# Designing a minibinder for a Mesorhizobium ASCH domain protein

The target is an ASCH domain-containing protein from an unclassified Mesorhizobium.

Target sequence: MSAHRIFRAPIGSLIAWSDATPQPPERHRKKLSQWQSNNSRGRLIRKQGEAVVGTISLPASFTLHEADYGSGGVVAVRVLRTFSLDSRLRFTLLERPAMGAVRVLDRPGEDAELVHLAQNRADAEEWLTRHFYPNAVLNQITADEIAADHVEGRAA

Starting binder: DEEYKKILLEAMKILKELGVEDYEILRSSLKLTPKEGGGRYVLDLLIYDKDKEFPKRFVFFFELPPQ

Backbone model:
Amino acid sequence: MSAHRIFRAPIGSLIAWSDATPQPPERHRKKLSQWQSNNSRGRLIRKQGEAVVGTISLPASFTLHEADYGSGGVVAVRVLRTFSLDSRLRFTLLERPAMGAVRVLDRPGEDAELVHLAQNRADAEEWLTRHFYPNAVLNQITADEIAADHVEGRAA
Amino acid sequence: DEEYKKILLEAMKILKELGVEDYEILRSSLKLTPKEGGGRYVLDLLIYDKDKEFPKRFVFFFELPPQ
Repeated sequence: MSAHRIFRAPIGSLIAWSDATPQPPERHRKKLSQWQSNNSRGRLIRKQGEAVVGTISLPASFTLHEADYGSGGVVAVRVLRTFSLDSRLRFTLLERPAMGAVRVLDRPGEDAELVHLAQNRADAEEWLTRHFYPNAVLNQITADEIAADHVEGRAA
Repeated sequence: DEEYKKILLEAMKILKELGVEDYEILRSSLKLTPKEGGGRYVLDLLIYDKDKEFPKRFVFFFELPPQ
């Protein structure tokens, strides 16, 4: 499916992207790593309109959380992938966020980014005791949201 | 700012370890999130990866000891 259809998916969806090339042998670690840059998955954390960043003008885009790196259970870097709506990659919606799940957003408002998708509010609150997001906002996925999303999914 | 330069250099070392070596920095933002006894720098870095020809974003967390 196209990037335009992914831009309609709810925040928290699990999405795969691919350049439709075959996976290199696992023994070729560098080639495999380069291939995985265009053939991987991530969770949708933010959608953005058109922007000018530095010397480059960017079209409307969406951001996927691909991976975390760190040690001892401490996240030192989050790796995020930004795709423009004119991306020629192939996208697959693997999973929508489930009813009852709780989005942990890093801040209120339109600039919020998803930092965690918890199974319920208690798990979200416990997660926040271990991760420092002082402006976090919790947003629970309701039956009404799922019903509305189901109607949009039939049109897609 | 001298603190920003130090943090950016550390982030560039981590990018090299992740196999990201040929890129242009499109935007960077450094924020200090204060907490009791110190703080946490959050570096939000948007690059253009020249090898893969698309933008990629990294959010780095650097814990500061009490000063």

Nothing here is measured: the structures are models, and each effect on binding is a computed judgment of the modelled interface.

## Around target R81 and F132

The first variant, K56L, is predicted to be harmless but no improvement. K56, on the binder's third strand, lies against target R81, whereas leucine only grazes target L80 and R81. The lysine's charge seems dispensable, and the starting design remains the parent, the best design so far on which each variant is built.

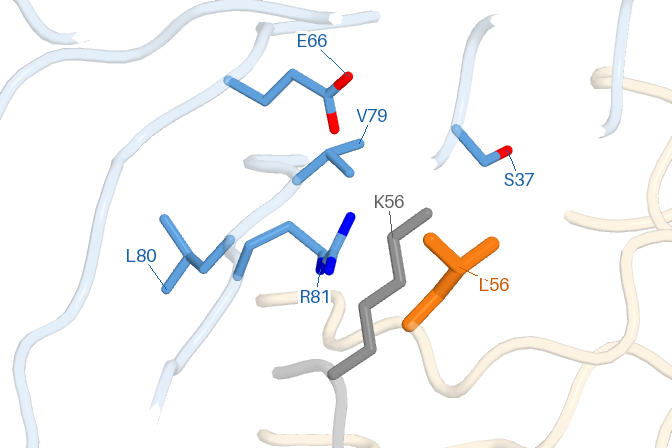
Binder K56L near target V79, L80 and R81, with the old side chain in gray, the new one in orange and target residues in blue. Throughout, dashed lines are the polar contacts of just the one model drawn; only those that persist from model to model count as bonds in the text.

With P34E, predicted affinity is essentially unchanged. Proline and glutamate alike make only glancing contact with target F132 from the binder's first strand. Such a peripheral position can plausibly accept very different chemistry, and the parent keeps P34.

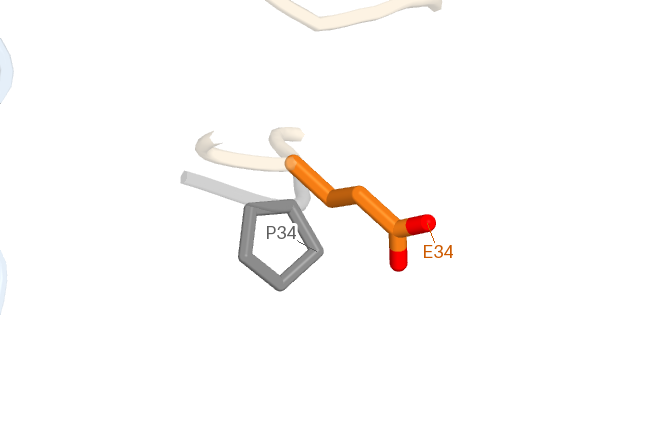
Binder P34E, with no target residue near enough to be drawn.

R27I+F54T gives a large predicted gain. Position 27, on the binder's first strand, has no lasting contact with the target as either residue. On the third strand, F54 rests against target R81, and threonine replaces that packing with a hydrogen bond. A hydroxyl is a sensible partner for arginine, but isoleucine also favors strands and could help the binder's fold. The credit cannot be divided, and both mutations pass into the new parent.

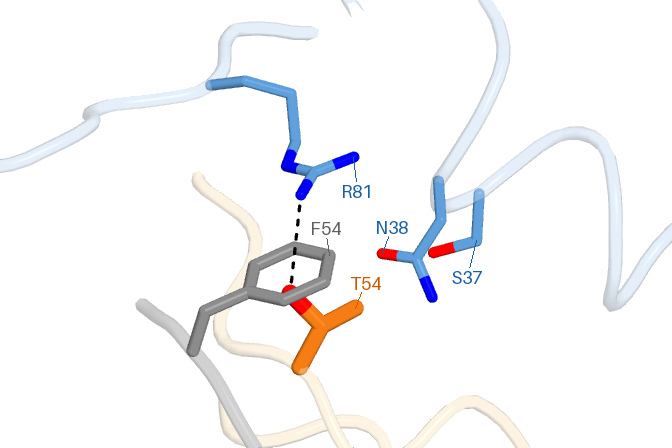
The binder's F54T mutation beside target S37, N38 and R81.

R40Q is predicted to bind more tightly. On the binder's second strand, R40 packs against target F132 and hydrogen-bonds to its backbone. Glutamine keeps the packing without the bond, and binder F61 gains contact with target Y133. The shorter, neutral side chain may let this part of the binder settle more snugly. Q40 is carried forward.

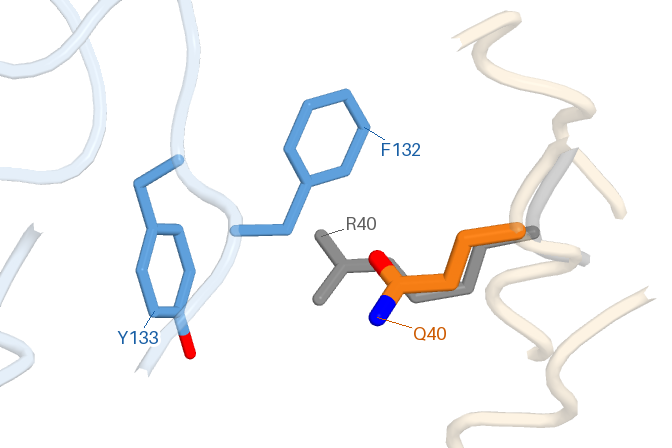
Binder R40Q next to target F132 and Y133.

For K35L+T54F, predicted affinity decreases sharply. In the parent, binder loop residue K35 leans on target F132 and T54 hydrogen-bonds to target R81, but the variant cannot be placed on the target with confidence. Phenylalanine cannot supply threonine's hydroxyl, which fits the idea that T54 is useful, though K35L could also be responsible. Neither mutation is kept.

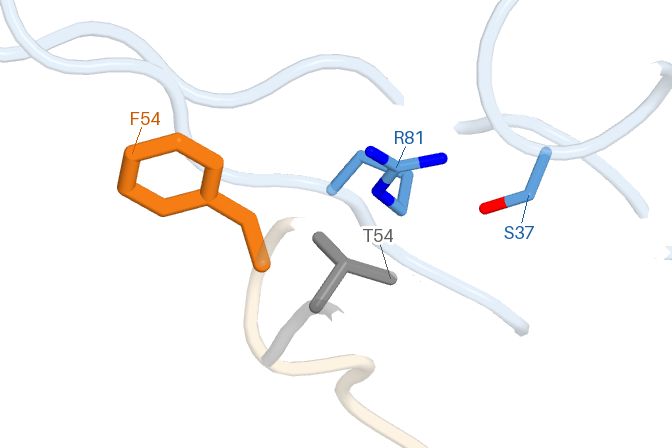
Binder T54F near target S37 and R81, with the variant superimposed on the parent's pose.

## The target helix and Y69 side of the strand pairing

D51G brings a large predicted loss. Binder loop residue D51 forms a salt bridge with target K30 and, through its backbone, a hydrogen bond to target Q34. Glycine holds neither, and neighboring binder K52 loses its hydrogen bond and packing with target S33. Removing the charge while adding flexibility probably loosens the whole loop from the target's helix. D51 stays.

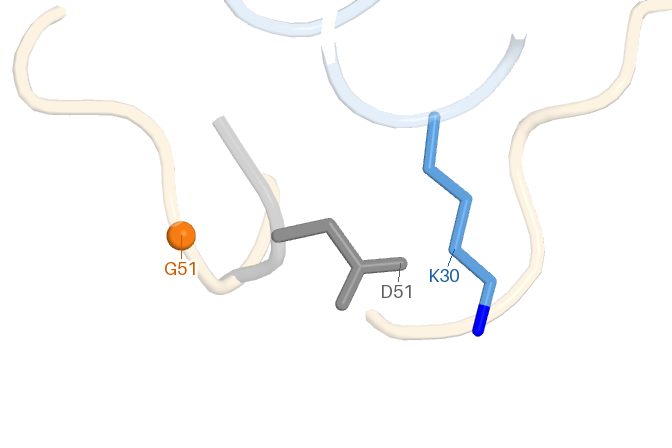
Binder D51G and target K30.

F58Q is predicted to be very harmful. F58, on the binder's third strand, covers target V77 and V79, and with glutamine there the model finds no reliable binding arrangement. Valines offer a nonpolar surface with nothing for an amide to hydrogen-bond to, so the ring is likely a much better match and is retained.

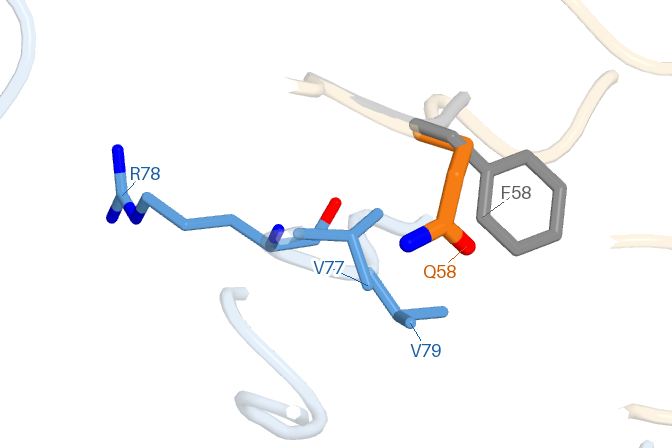
Binder F58Q by target V77, R78 and V79, with the variant overlaid on the parent's pose.

The L18A variant is predicted to bind far more weakly. L18 reaches from the binder's helix to target Y69, and alanine is too short to maintain that contact. Binder D51 also loses its bond to target Q34, and K52 lets go of target S33. These distant changes suggest that the leucine helps position the binder as a whole, so it remains in the parent.

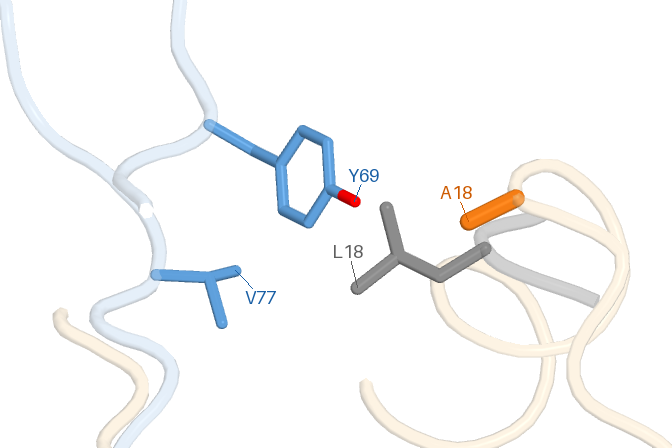
Binder L18A with target Y69 and V77.

## Along the target strand from A76 to R81

Predicted affinity increases with K56R. The lysine packs on target R81, while arginine only brushes target V79, L80 and R81. New contacts appear elsewhere: binder E53 hydrogen-bonds to target Q34, and binder F61 packs on target A76. Since leucine here made little difference, the benefit may be a subtle reseating particular to arginine, but the local contacts do not explain it. This variant becomes the parent.

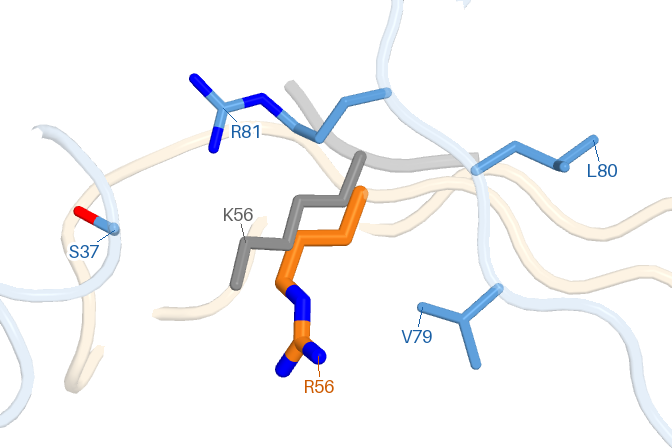
Binder K56R near target S37, V79, L80 and R81.

F60T produces a large predicted loss. Binder F60 sits on target V77, and the threonine variant has no dependable modelled pose. Threonine suits a strand, but it is small and partly polar, so it probably leaves this hydrophobic patch poorly covered. The parent keeps F60.

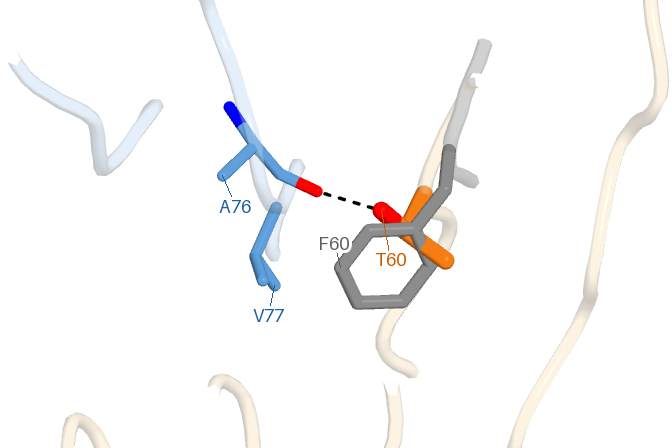
Binder F60T facing target A76 and V77.

R57K is predicted to bind much more weakly. Either residue pairs its backbone with target L80 and packs against it, but only arginine makes a salt bridge with target E113. The hydrogen bond from binder K52 to target S33 also disappears, as does the packing of binder F61 on target Y133. Positive charge alone is apparently insufficient: arginine's longer reach and broad guanidinium group may be what E113 requires. R57 is retained.

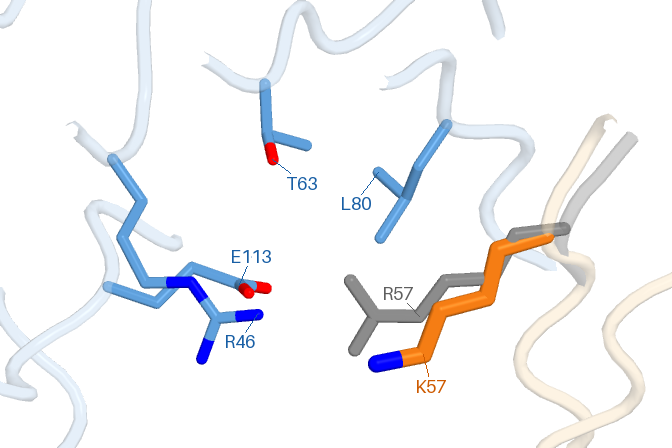
Binder R57K among target R46, T63, L80 and E113.

E53D leaves predicted affinity about where it was. Binder E53 hydrogen-bonds to and packs against target Q34, which the shorter aspartate hardly reaches. That contact therefore seems to contribute little, a reminder that a modelled hydrogen bond need not be important. The parent is unchanged.

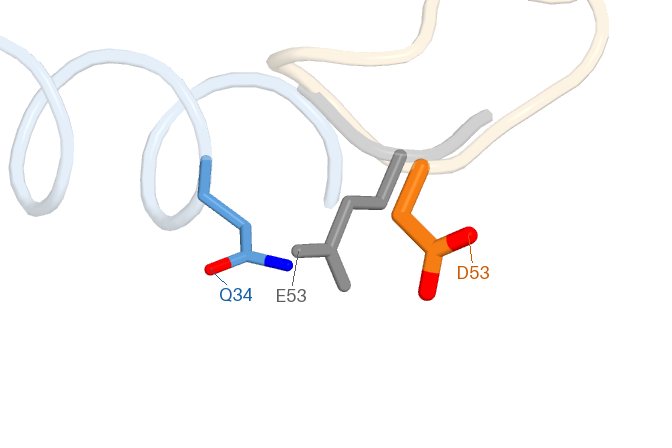
Binder E53D beside target Q34.

## The F132 loop and the neighboring strand surface

F61K is a predicted loss. Binder F61 pairs its backbone with target A76 and packs against target A76, R78 and Y133. Lysine keeps the backbone pairing and the Y133 packing, and adds hydrogen bonds to target Y133 and the backbone of target F132. Binder I14 and F62 also meet target V75, and binder E63 pairs with the backbone of target V74. These additions apparently fail to repay the loss of the ring's packing on A76 and R78, perhaps because partly burying a charge is costly. F61 stays.

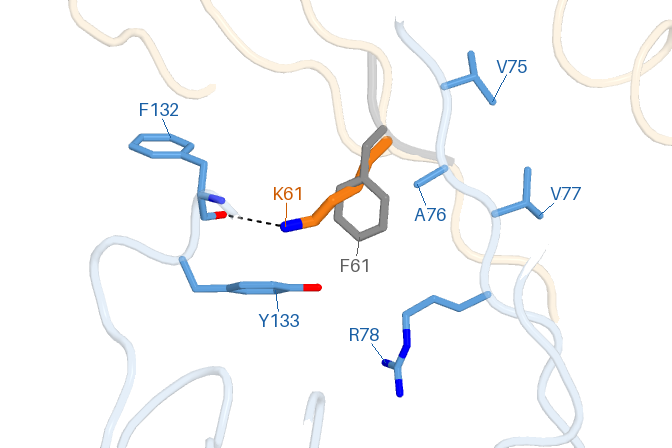
Binder F61K surrounded by target V75, A76, V77, R78, F132 and Y133.

K35F is predicted to be harmful. Both side chains pack against target F132, so the contacts offer no clear reason. A flexible, charged residue may simply suit this binder loop better than a rigid ring, and the lysine is kept.

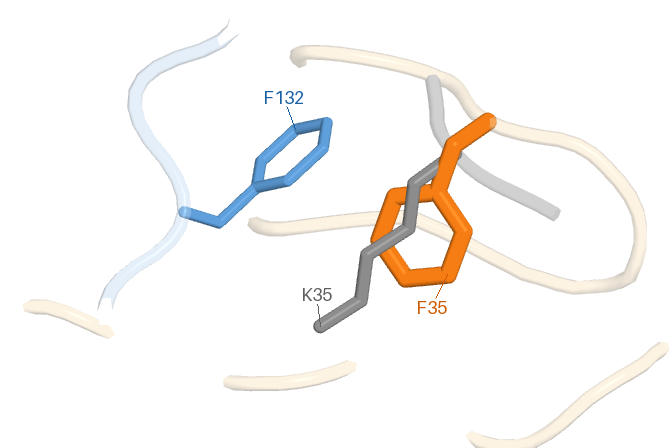
Binder K35F against target F132.

With K35W+V59I, predicted affinity decreases steeply. Tryptophan still touches target F132, but binder Q40 no longer does. On the third strand, isoleucine preserves the backbone bond of V59 to target R78 and adds packing on target L80. The bulky tryptophan may crowd out Q40, which would agree with the predicted loss for K35F, although V59I is never tested alone. Neither is adopted.

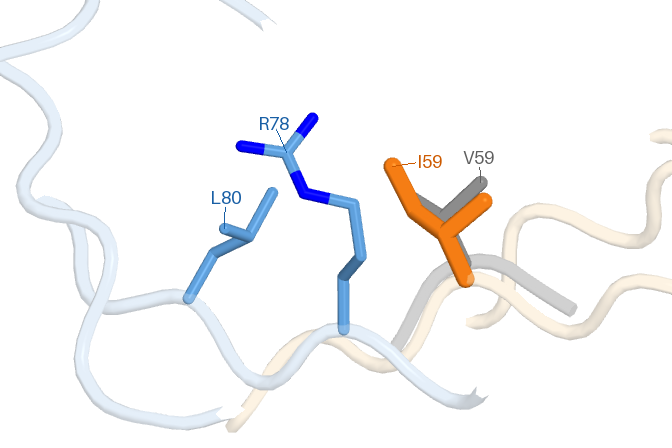
The binder's V59I mutation near target R78 and L80.

## The hydrophobic surface of Y69, V77 and V79

L18P+F58W is predicted to bind far more weakly. The parent's L18 packs on target Y69 and its F58 on target V77 and V79, whereas the variant yields no trustworthy pose. Proline tends to disrupt a helix, and tryptophan may be too large for the space over the valines. Either could account for the result, and both are discarded.

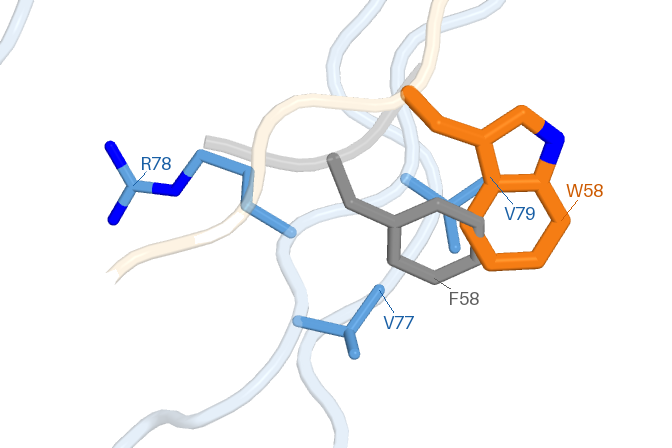
The binder's F58W mutation over target V77, R78 and V79.

F58V+F60M results in a large predicted loss. Valine only skims target V77, R78 and V79, in place of the firm packing of F58, while methionine still rests on target V77 as F60 does. Binder K52 also loses its hydrogen bond to target S33. Both replacements are nonpolar, so size and shape seem to matter too. The thinner contact at position 58 is the likelier cause, but it is not isolated, and the parent stands.

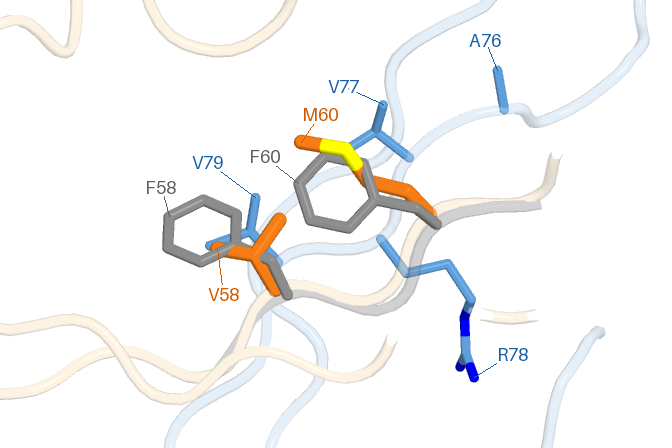
Binder F58V+F60M opposite target A76, V77, R78 and V79.

## What the target wants from a binder

The best design carries R27I+R40Q+F54T+K56R. It has a confidently modelled interface and is predicted to bind much more tightly than the starting design.

Final binder: DEEYKKILLEAMKILKELGVEDYEILISSLKLTPKEGGGQYVLDLLIYDKDKETPRRFVFFFELPPQ

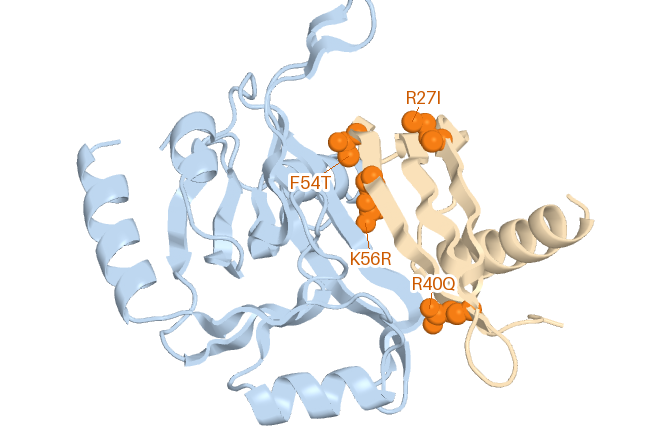
The final complex, with the target in pale blue, the binder in pale orange and side chains that differ from the start as orange spheres.

The predictions favor a binder strand that pairs with the target's strand, joining the backbones of binder R57, V59 and F61 to target L80, R78 and A76. Large hydrophobic side chains reinforce this pairing: phenylalanine at 58 and 60 over target V77 and V79, phenylalanine at 61 against target A76, R78 and Y133, and leucine at 18 on target Y69.

Around that core, the models prefer arginine at binder position 57 to reach target E113, and aspartate at 51 in the loop that meets target S33 and Q34. Beside target F132, they favor lysine at 35 and glutamine at 40. Arginine at 56 is predicted to help, perhaps indirectly. T54 and I27 are supported only as a pair, and the T54 bond to target R81 is not a steady feature of the final model. Binder positions 34 and 53 each tolerate the one replacement tried.

The predictions argue against small or polar replacements in the hydrophobic core, aromatic residues at 35, glycine at 51 and lysine at 57, even though that last change preserves the charge.